Engineer: The target is a STAS domain-containing protein from Actinomycetota, possibly a single domain of it: MNSFVVVRLDGAALVWTDWTLNGTVAPELYRVLQELLDTGAKPVVIDLVEVPSIDSSAVAVLAAAAVRAGQLGFGLELRLPGGHAIPVRDAAQLRSALMLAYPTAA

The starting design is a 90-residue minibinder: MLKYIELDLSSKDEKSLKKIKKQIKDFFDDEIDEEIRKGFSEKEIEKLINDAADAFIKEFLKLDEITYDAIRDLMRFFKKEFKKVVKKLR

Predicted starting complex, target first:
């Protein structure tokens, strides 16, 4: 079963999945993340703790979310394998964090 | 196409729990393929889905403090309950 869950909690939103994030997932993930940001979720938390791998399509979608969050002045947070929580300030920082967590993302 | 469910876990009042339960039941019903459904009545499937949604509500109600780590554990439980339903239908 290939799905993800969005949880709203008192203005914050958490996006969780345990599936690989690739080109199959990327269009819907993009739409959901943009909608959460545009409707004022503060912060948007992207939980990748149980995501085994990502590809360049997913990285691009996550980077687009970082750009949008920066434009809105909203918080974006990554939770990475190993349990690391990273407040994301911009797309370059997000890409660097993703490359450390997923060295084969291409 | 990847599907998703959106759950609002901000409140544990009766109205909120009823909405969460309905959303879980609708999502599970949509995710169960026609091939998985064959050999079972609509009533049997509804009971399995209802029981899984009730299990989720019970697990949610156990949380005193709702942290992001607790939400992650709850989401794992959510998918585990769906896998149990699918396993019983196969």
């Amino acid at each position: 079963m290939n799905s993800f869950v969005v949880v709203r909690l008192d203005g914050a939103a958490l996006v969780w999945t345990d599936w690989t994030l690739n080109g199959t997932v990327a269009p819907e993930l993009y739409r959901v993340l943009q909608e959460l940001l545009d409707t004022g979720a503060k912060p948007v938390v992207i939980d990748l703790v149980e995501v085994p791998s990502i590809d360049s399509s997913a990285v691009a979608v996550l980077a687009a979310a970082a750009v949008r969050a920066g434009q809105l002045g909203f918080g974006l947070e990554l939770r990475l394998p190993g349990g690391h929580a990273i407040p994301v300030r911009d797309a370059a920082q997000l890409r660097s964090a993703l490359m450390l967590a997923y060295p084969t993302a291409a | 196409m990847l599907k998703y469910i959106e759950l609002d876990l901000s409140s544990k009042d009766e109205k909120s729990l009823k909405k969460i339960k309905k959303q879980i039941k609708d999502f599970f019903d949509d995710e169960i393929d026609e091939e998985i459904r064959k050999g079972f009545s609509e009533k049997e499937i509804e009971k399995l889905i209802n029981d899984a949604a009730d299990a989720f509500i019970k697990e949610f109600l156990k949380l005193d403090e709702i942290t992001y780590d607790a939400i992650r554990d709850l989401m794992r439980f959510f998918k585990k309950e769906f896998k149990k339903v699918v396993k019983k239908l196969r």

Where does it sit?

Analyst: Binder strand 1 pairs with the target's strand from F4 to R8. Binder helix 4 covers target V5, V7, L14 and W16 and reaches the charged D18, D47, E50 and R79. Every structure and outcome here is a model's prediction, untested by experiment.

Engineer: Do the binder substitutions R72->M and F82->I, both in helix 4, leave binding unchanged?

Analyst: No, predicted binding falls sharply. M72 packs on target W16 and D47 but gives up arginine's salt bridge with D47, a plausible cost. I82 keeps the contact with target M1.

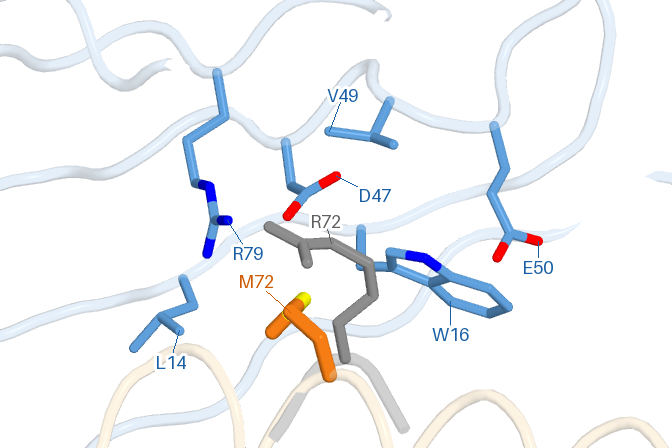
R72->M near target W16, D47 and V49, with the old side chain gray, the new one orange and target residues blue. In every panel, a dashed line is a polar contact in that particular model; the text follows the consensus of the predictions, so the two can differ.

Engineer: How does binding shift, if at all, with loop substitution S10->Y and K79->N?

Analyst: It shifts far downward in the model, with no reliable placement. S10 hydrogen-bonds to target D10's backbone, where tyrosine may be too bulky. K79 bridges to target D18, and asparagine suits helices poorly.

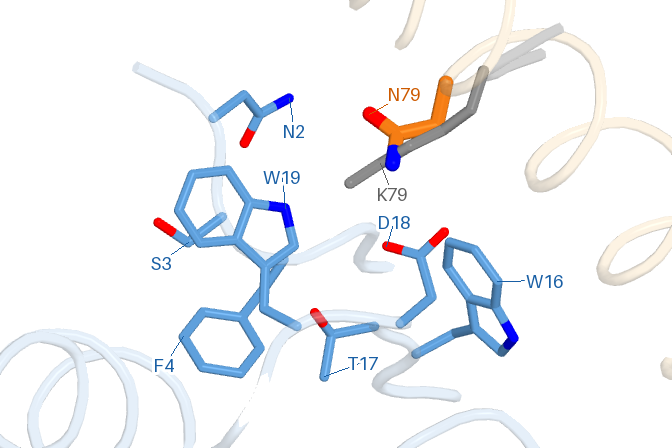
K79->N near target W16 and D18.

Engineer: Before I order L7->E with L9->M, do they hurt binding?

Analyst: Yes, predicted binding suffers badly, and the docking is uncertain. Binder L7 and L9 hydrogen-bond to the target strand through their backbones, so their side chains may matter for holding that edge in shape.

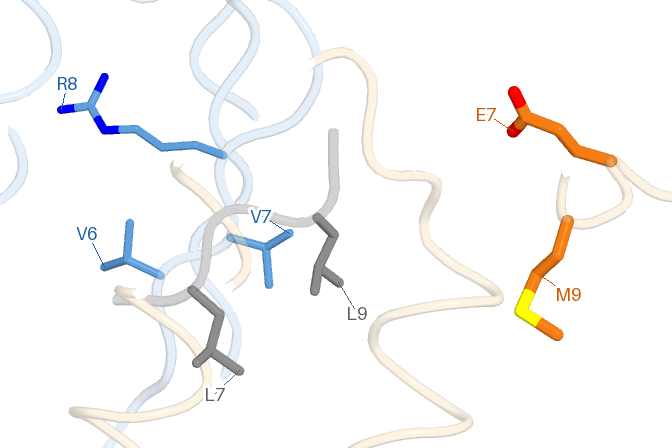
L7->E and L9->M overlaid on the lead's pose, near target V6, V7 and R8.

Engineer: So if I introduce R72->W and K79->P, does binding go down?

Analyst: Yes, the model has it dropping steeply. Both new residues pack on the target, but the salt bridges to target D47 and D18 disappear, and proline probably distorts helix 4.

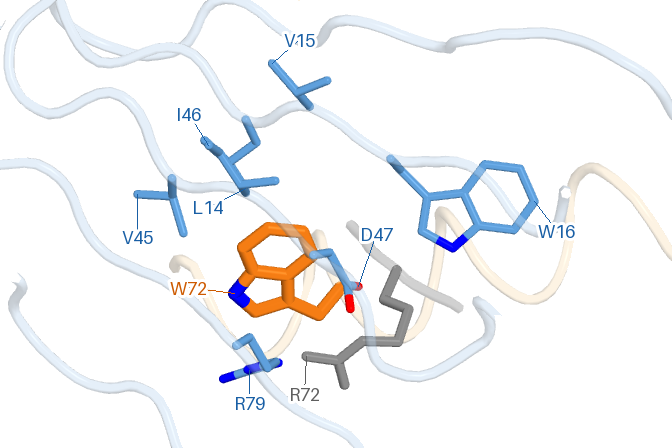
R72->W near target V45, D47 and R79.

Engineer: Do L2->D and R76->E leave binding unchanged?

Analyst: No, computed binding plunges, without a dependable pose. Aspartate replaces a loop leucine resting on target N2 and V25. Glutamate would likely repel target E50, arginine's salt-bridge partner.

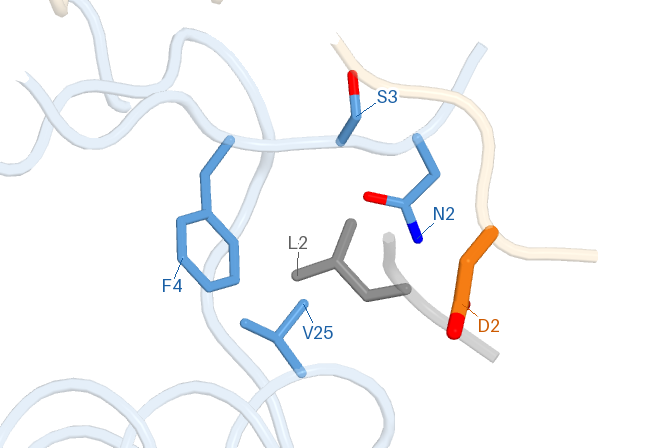
L2->D overlaid on the lead's pose, near target N2, F4 and V25.

Engineer: Which way does binding shift with M1->K and L7->Y?

Analyst: Far downward, the model predicts, and it settles on no arrangement. Binder M1 has no lasting target contact and L7 bonds through its backbone, so the contacts don't explain this.

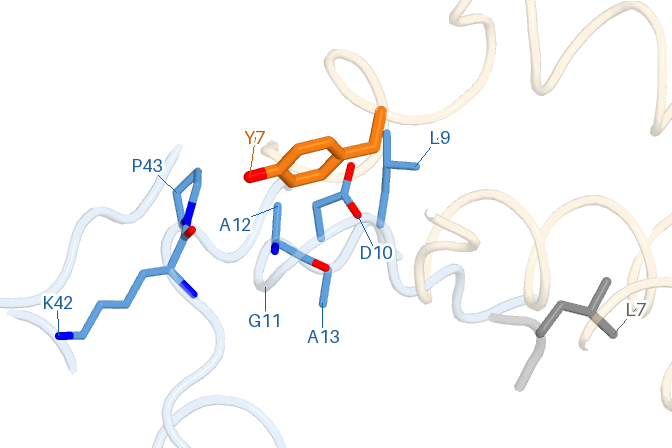
L7->Y overlaid on the lead's pose, near target L9, D10 and P43.

Engineer: Would L7->G with F82->M hurt binding?

Analyst: Yes, predicted binding suffers heavily, and the binder sits differently. G7 loses the hydrogen bonds to target V6 and R8, perhaps because glycine loosens the strand. M82 leaves target M1 and only grazes N2.

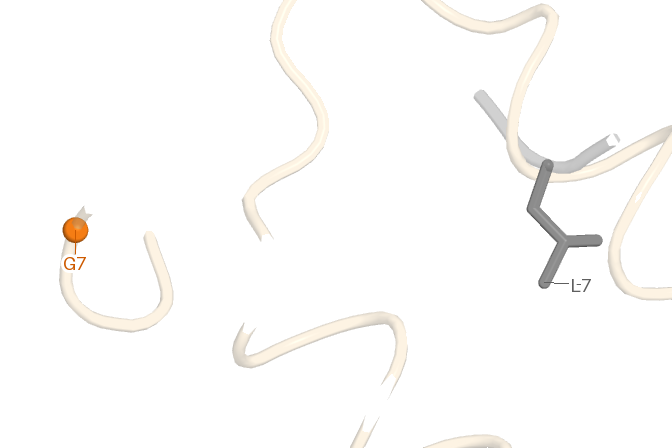
L7->G, with the earlier binder overlaid on the variant's pose and no target residue near enough to draw.

Engineer: If I introduce D8->E and, in helix 1, E31->F, does binding go down?

Analyst: Yes, a large drop is predicted. E8 brushes target R8 as aspartate does, while F31 loosens the contact with target M1. Binder S10's hydrogen bond and some I66 and F78 packing also vanish, suggesting a wider disturbance.

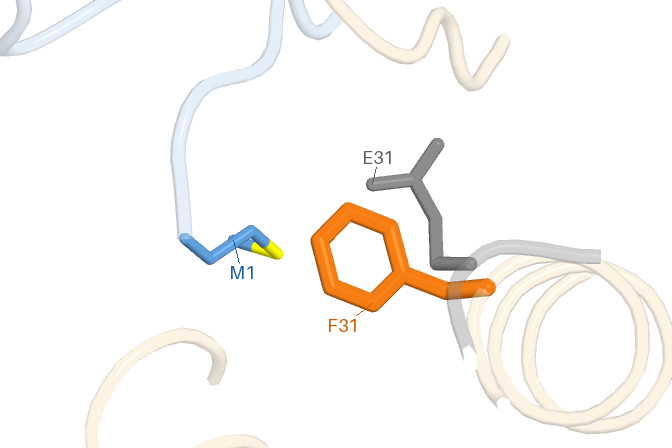
E31->F beside target M1.

Engineer: Do L2->A and R72->L leave binding unchanged?

Analyst: No, modelled binding falls a long way, with no trustworthy pose. Alanine offers target V25 less surface, and leucine cannot form arginine's salt bridge with target D47.

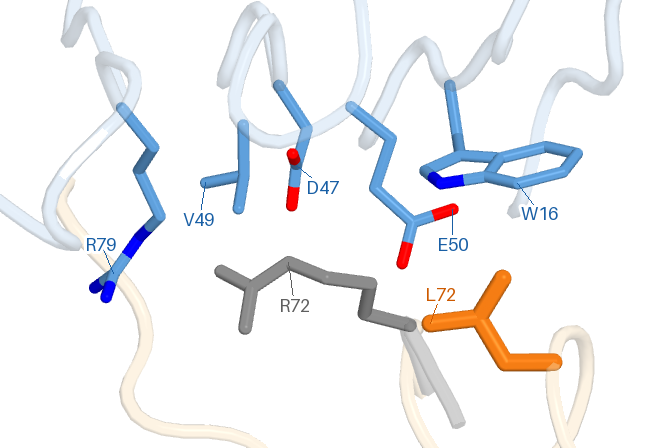
R72->L overlaid on the lead's pose, near target D47, V49 and R79.

Engineer: How does binding shift with K3->R and R76->Y?

Analyst: It shifts downward in the prediction. R3 keeps the backbone bond to target F4. Y76 still packs on target E50 but loses the salt bridge, the likelier cause.

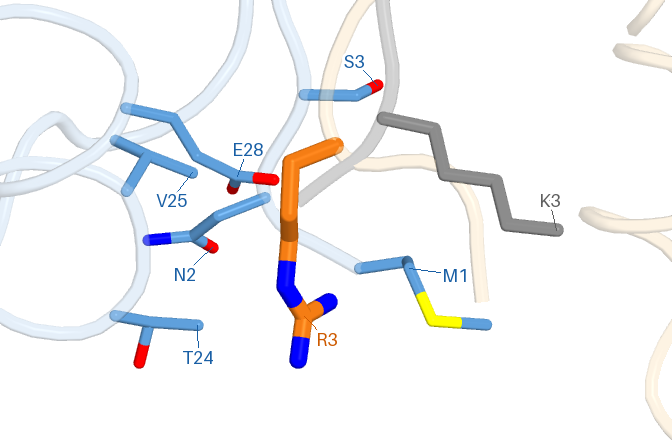
K3->R near target N2, S3 and E28.

Engineer: Before I order L2->I with E31->N, do they hurt binding?

Analyst: No, they are predicted to help, and this becomes the current lead. I2 keeps target V25 and trades N2 for F4 and T24, perhaps a better hydrophobic fit. N31 lets go of target M1, and binder K3 loses its backbone bond. Neither substitution can take sole credit.

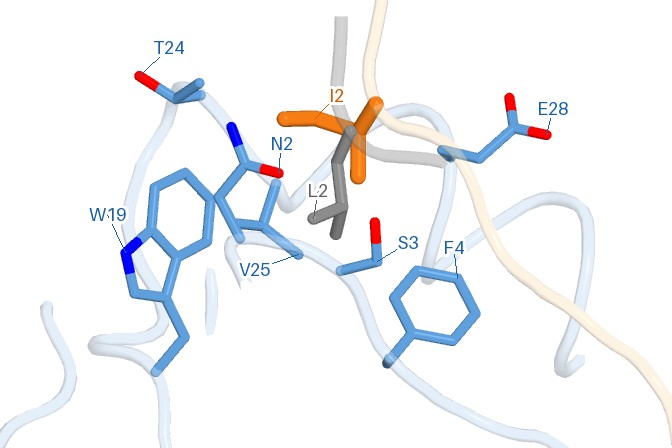
L2->I near target F4, T24 and V25.

Engineer: So if I add E6->Q and D8->E to that lead, does binding go down?

Analyst: Yes, predicted binding drops sharply. Q6 still packs on target V6 and R8 but loses the salt bridge, and E8 hardly reaches R8. That arginine seems to favor a close acidic partner.

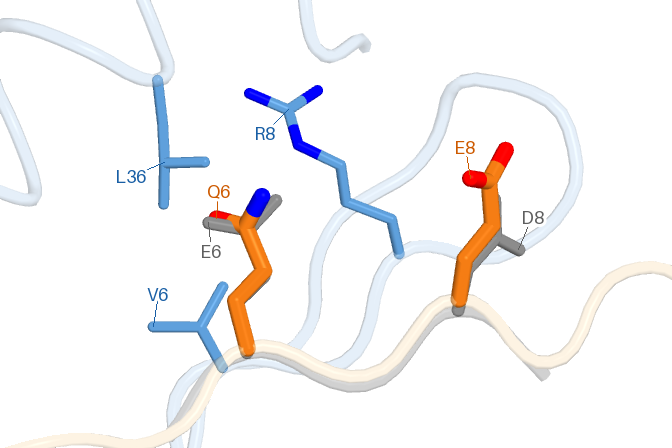
E6->Q and D8->E near target V6 and R8.

Engineer: Do L7->M and K79->N leave binding unchanged?

Analyst: No, computed binding is far weaker and the placement unreliable. The leucine in the paired strand is replaced, as is the lysine bridging to target D18. Either could be responsible.

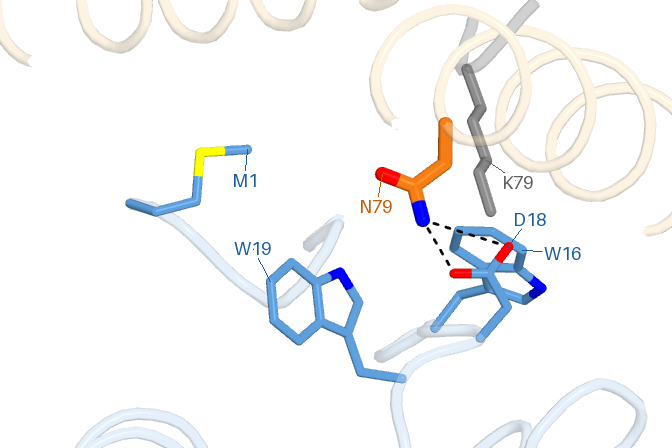
K79->N near target M1, W16 and D18.

Engineer: What shift comes with E6->R and S10->H?

Analyst: A large downward one, in the model. R6 abandons the like-charged target R8 for E35. H10 loses serine's hydrogen bond to target D10, and binder L9's backbone bond goes too, suggesting frayed pairing.

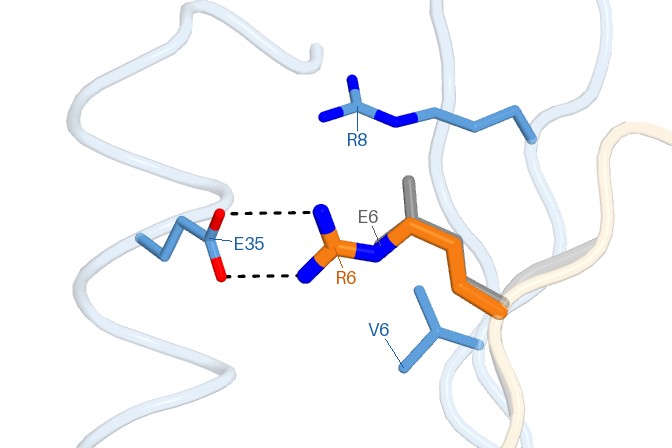
E6->R near target V6, R8 and E35.

Engineer: Would I2->V with K79->A hurt binding?

Analyst: No, predicted binding improves, making this the current lead. V2 leaves isoleucine's patch and just brushes target S3, while binder K3 regains its bond to target F4 and packs on E28. Helix-friendly A79 packs on target W16. The D18 bridge is thus dispensable here, so its loss alone probably doesn't explain the asparagine and proline results.

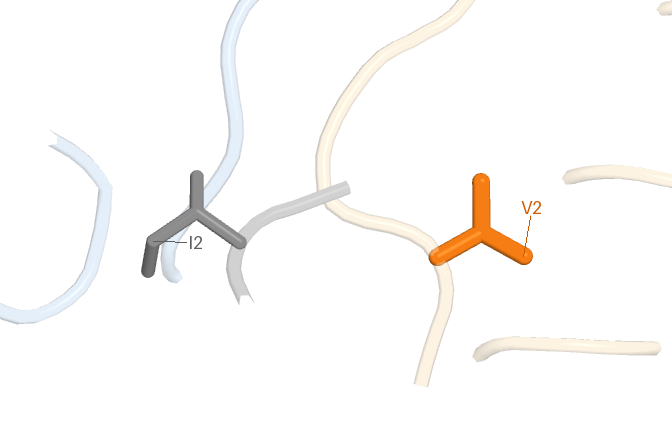
I2->V, with the earlier binder overlaid on the variant's pose and no target residue near enough to draw.

Engineer: If I then introduce I5->Y and L9->M, does binding go down?

Analyst: Yes, steeply, by the prediction. Both keep their backbone bonds and their packing on target V5 and V7. Binder K3, E6 and D8 lose packing while V2 and L7 gain some, so the contacts give no clear cause.

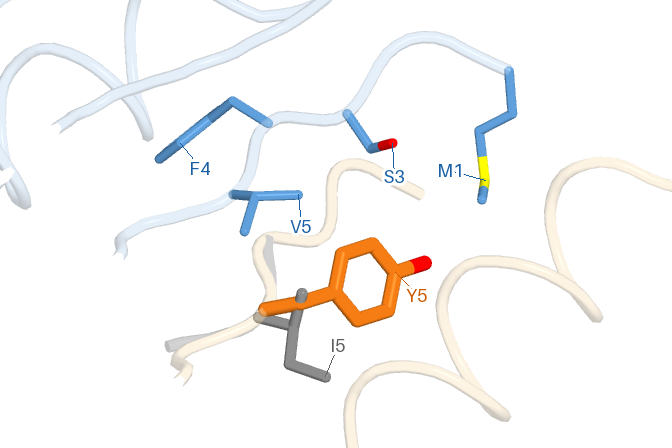
I5->Y near target F4 and V5.

Engineer: Do S10->T and K87->R leave binding unchanged?

Analyst: No, modelled binding falls greatly. T10 retains serine's contacts with target D10, and position 87 has no stable target contact either way. The contacts leave this unexplained.

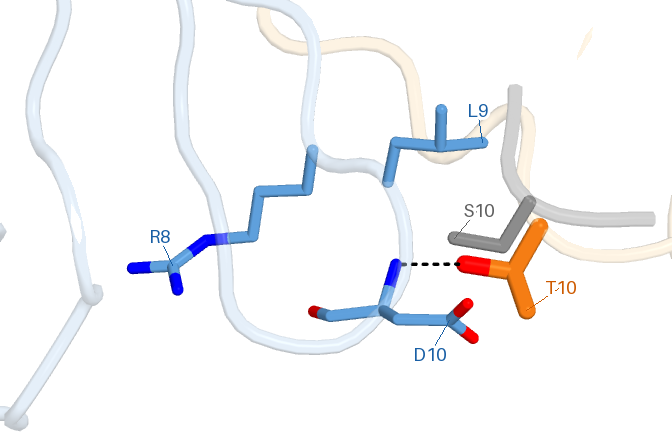
S10->T near target R8, L9 and D10.

Engineer: Which design comes out best overall?

Analyst: The one carrying L2->V, E31->N and K79->A, with a confidently modelled interface and better predicted binding than the start: MVKYIELDLSSKDEKSLKKIKKQIKDFFDDNIDEEIRKGFSEKEIEKLINDAADAFIKEFLKLDEITYDAIRDLMRFFAKEFKKVVKKLR

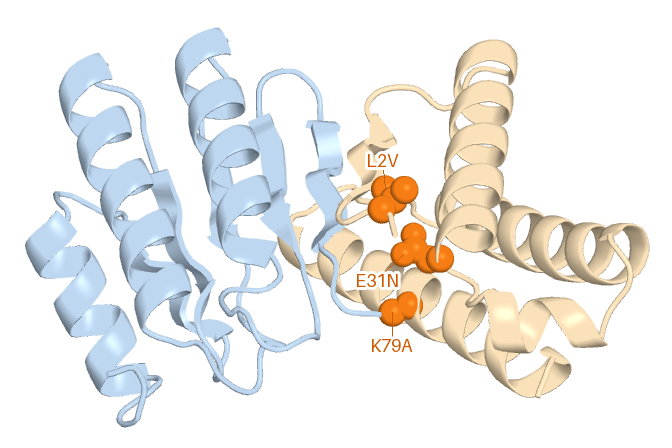
The final complex, with the target pale blue, the binder pale orange and side chains that differ from the start as orange spheres.

Engineer: What does this target want from a binder?

Analyst: The predictions favor backbone pairing with target F4, V6 and R8, keeping binder I5, L7, L9 and S10, with Y4 against target V6 and V32. They favor hydrophobic Y68, I71, M75 and F78 over the target's sheet, and matched charges: binder E6 to target R8, D69 to R79, R72 to D47 and R76 to E50. Valine at binder position 2, asparagine at 31 and alanine at 79 work together.

They disfavor removing or reversing the charges at binder positions 6, 72 and 76, replacing L7 or S10, and asparagine or proline at 79. Since every step pairs substitutions, each single-position preference remains an inference.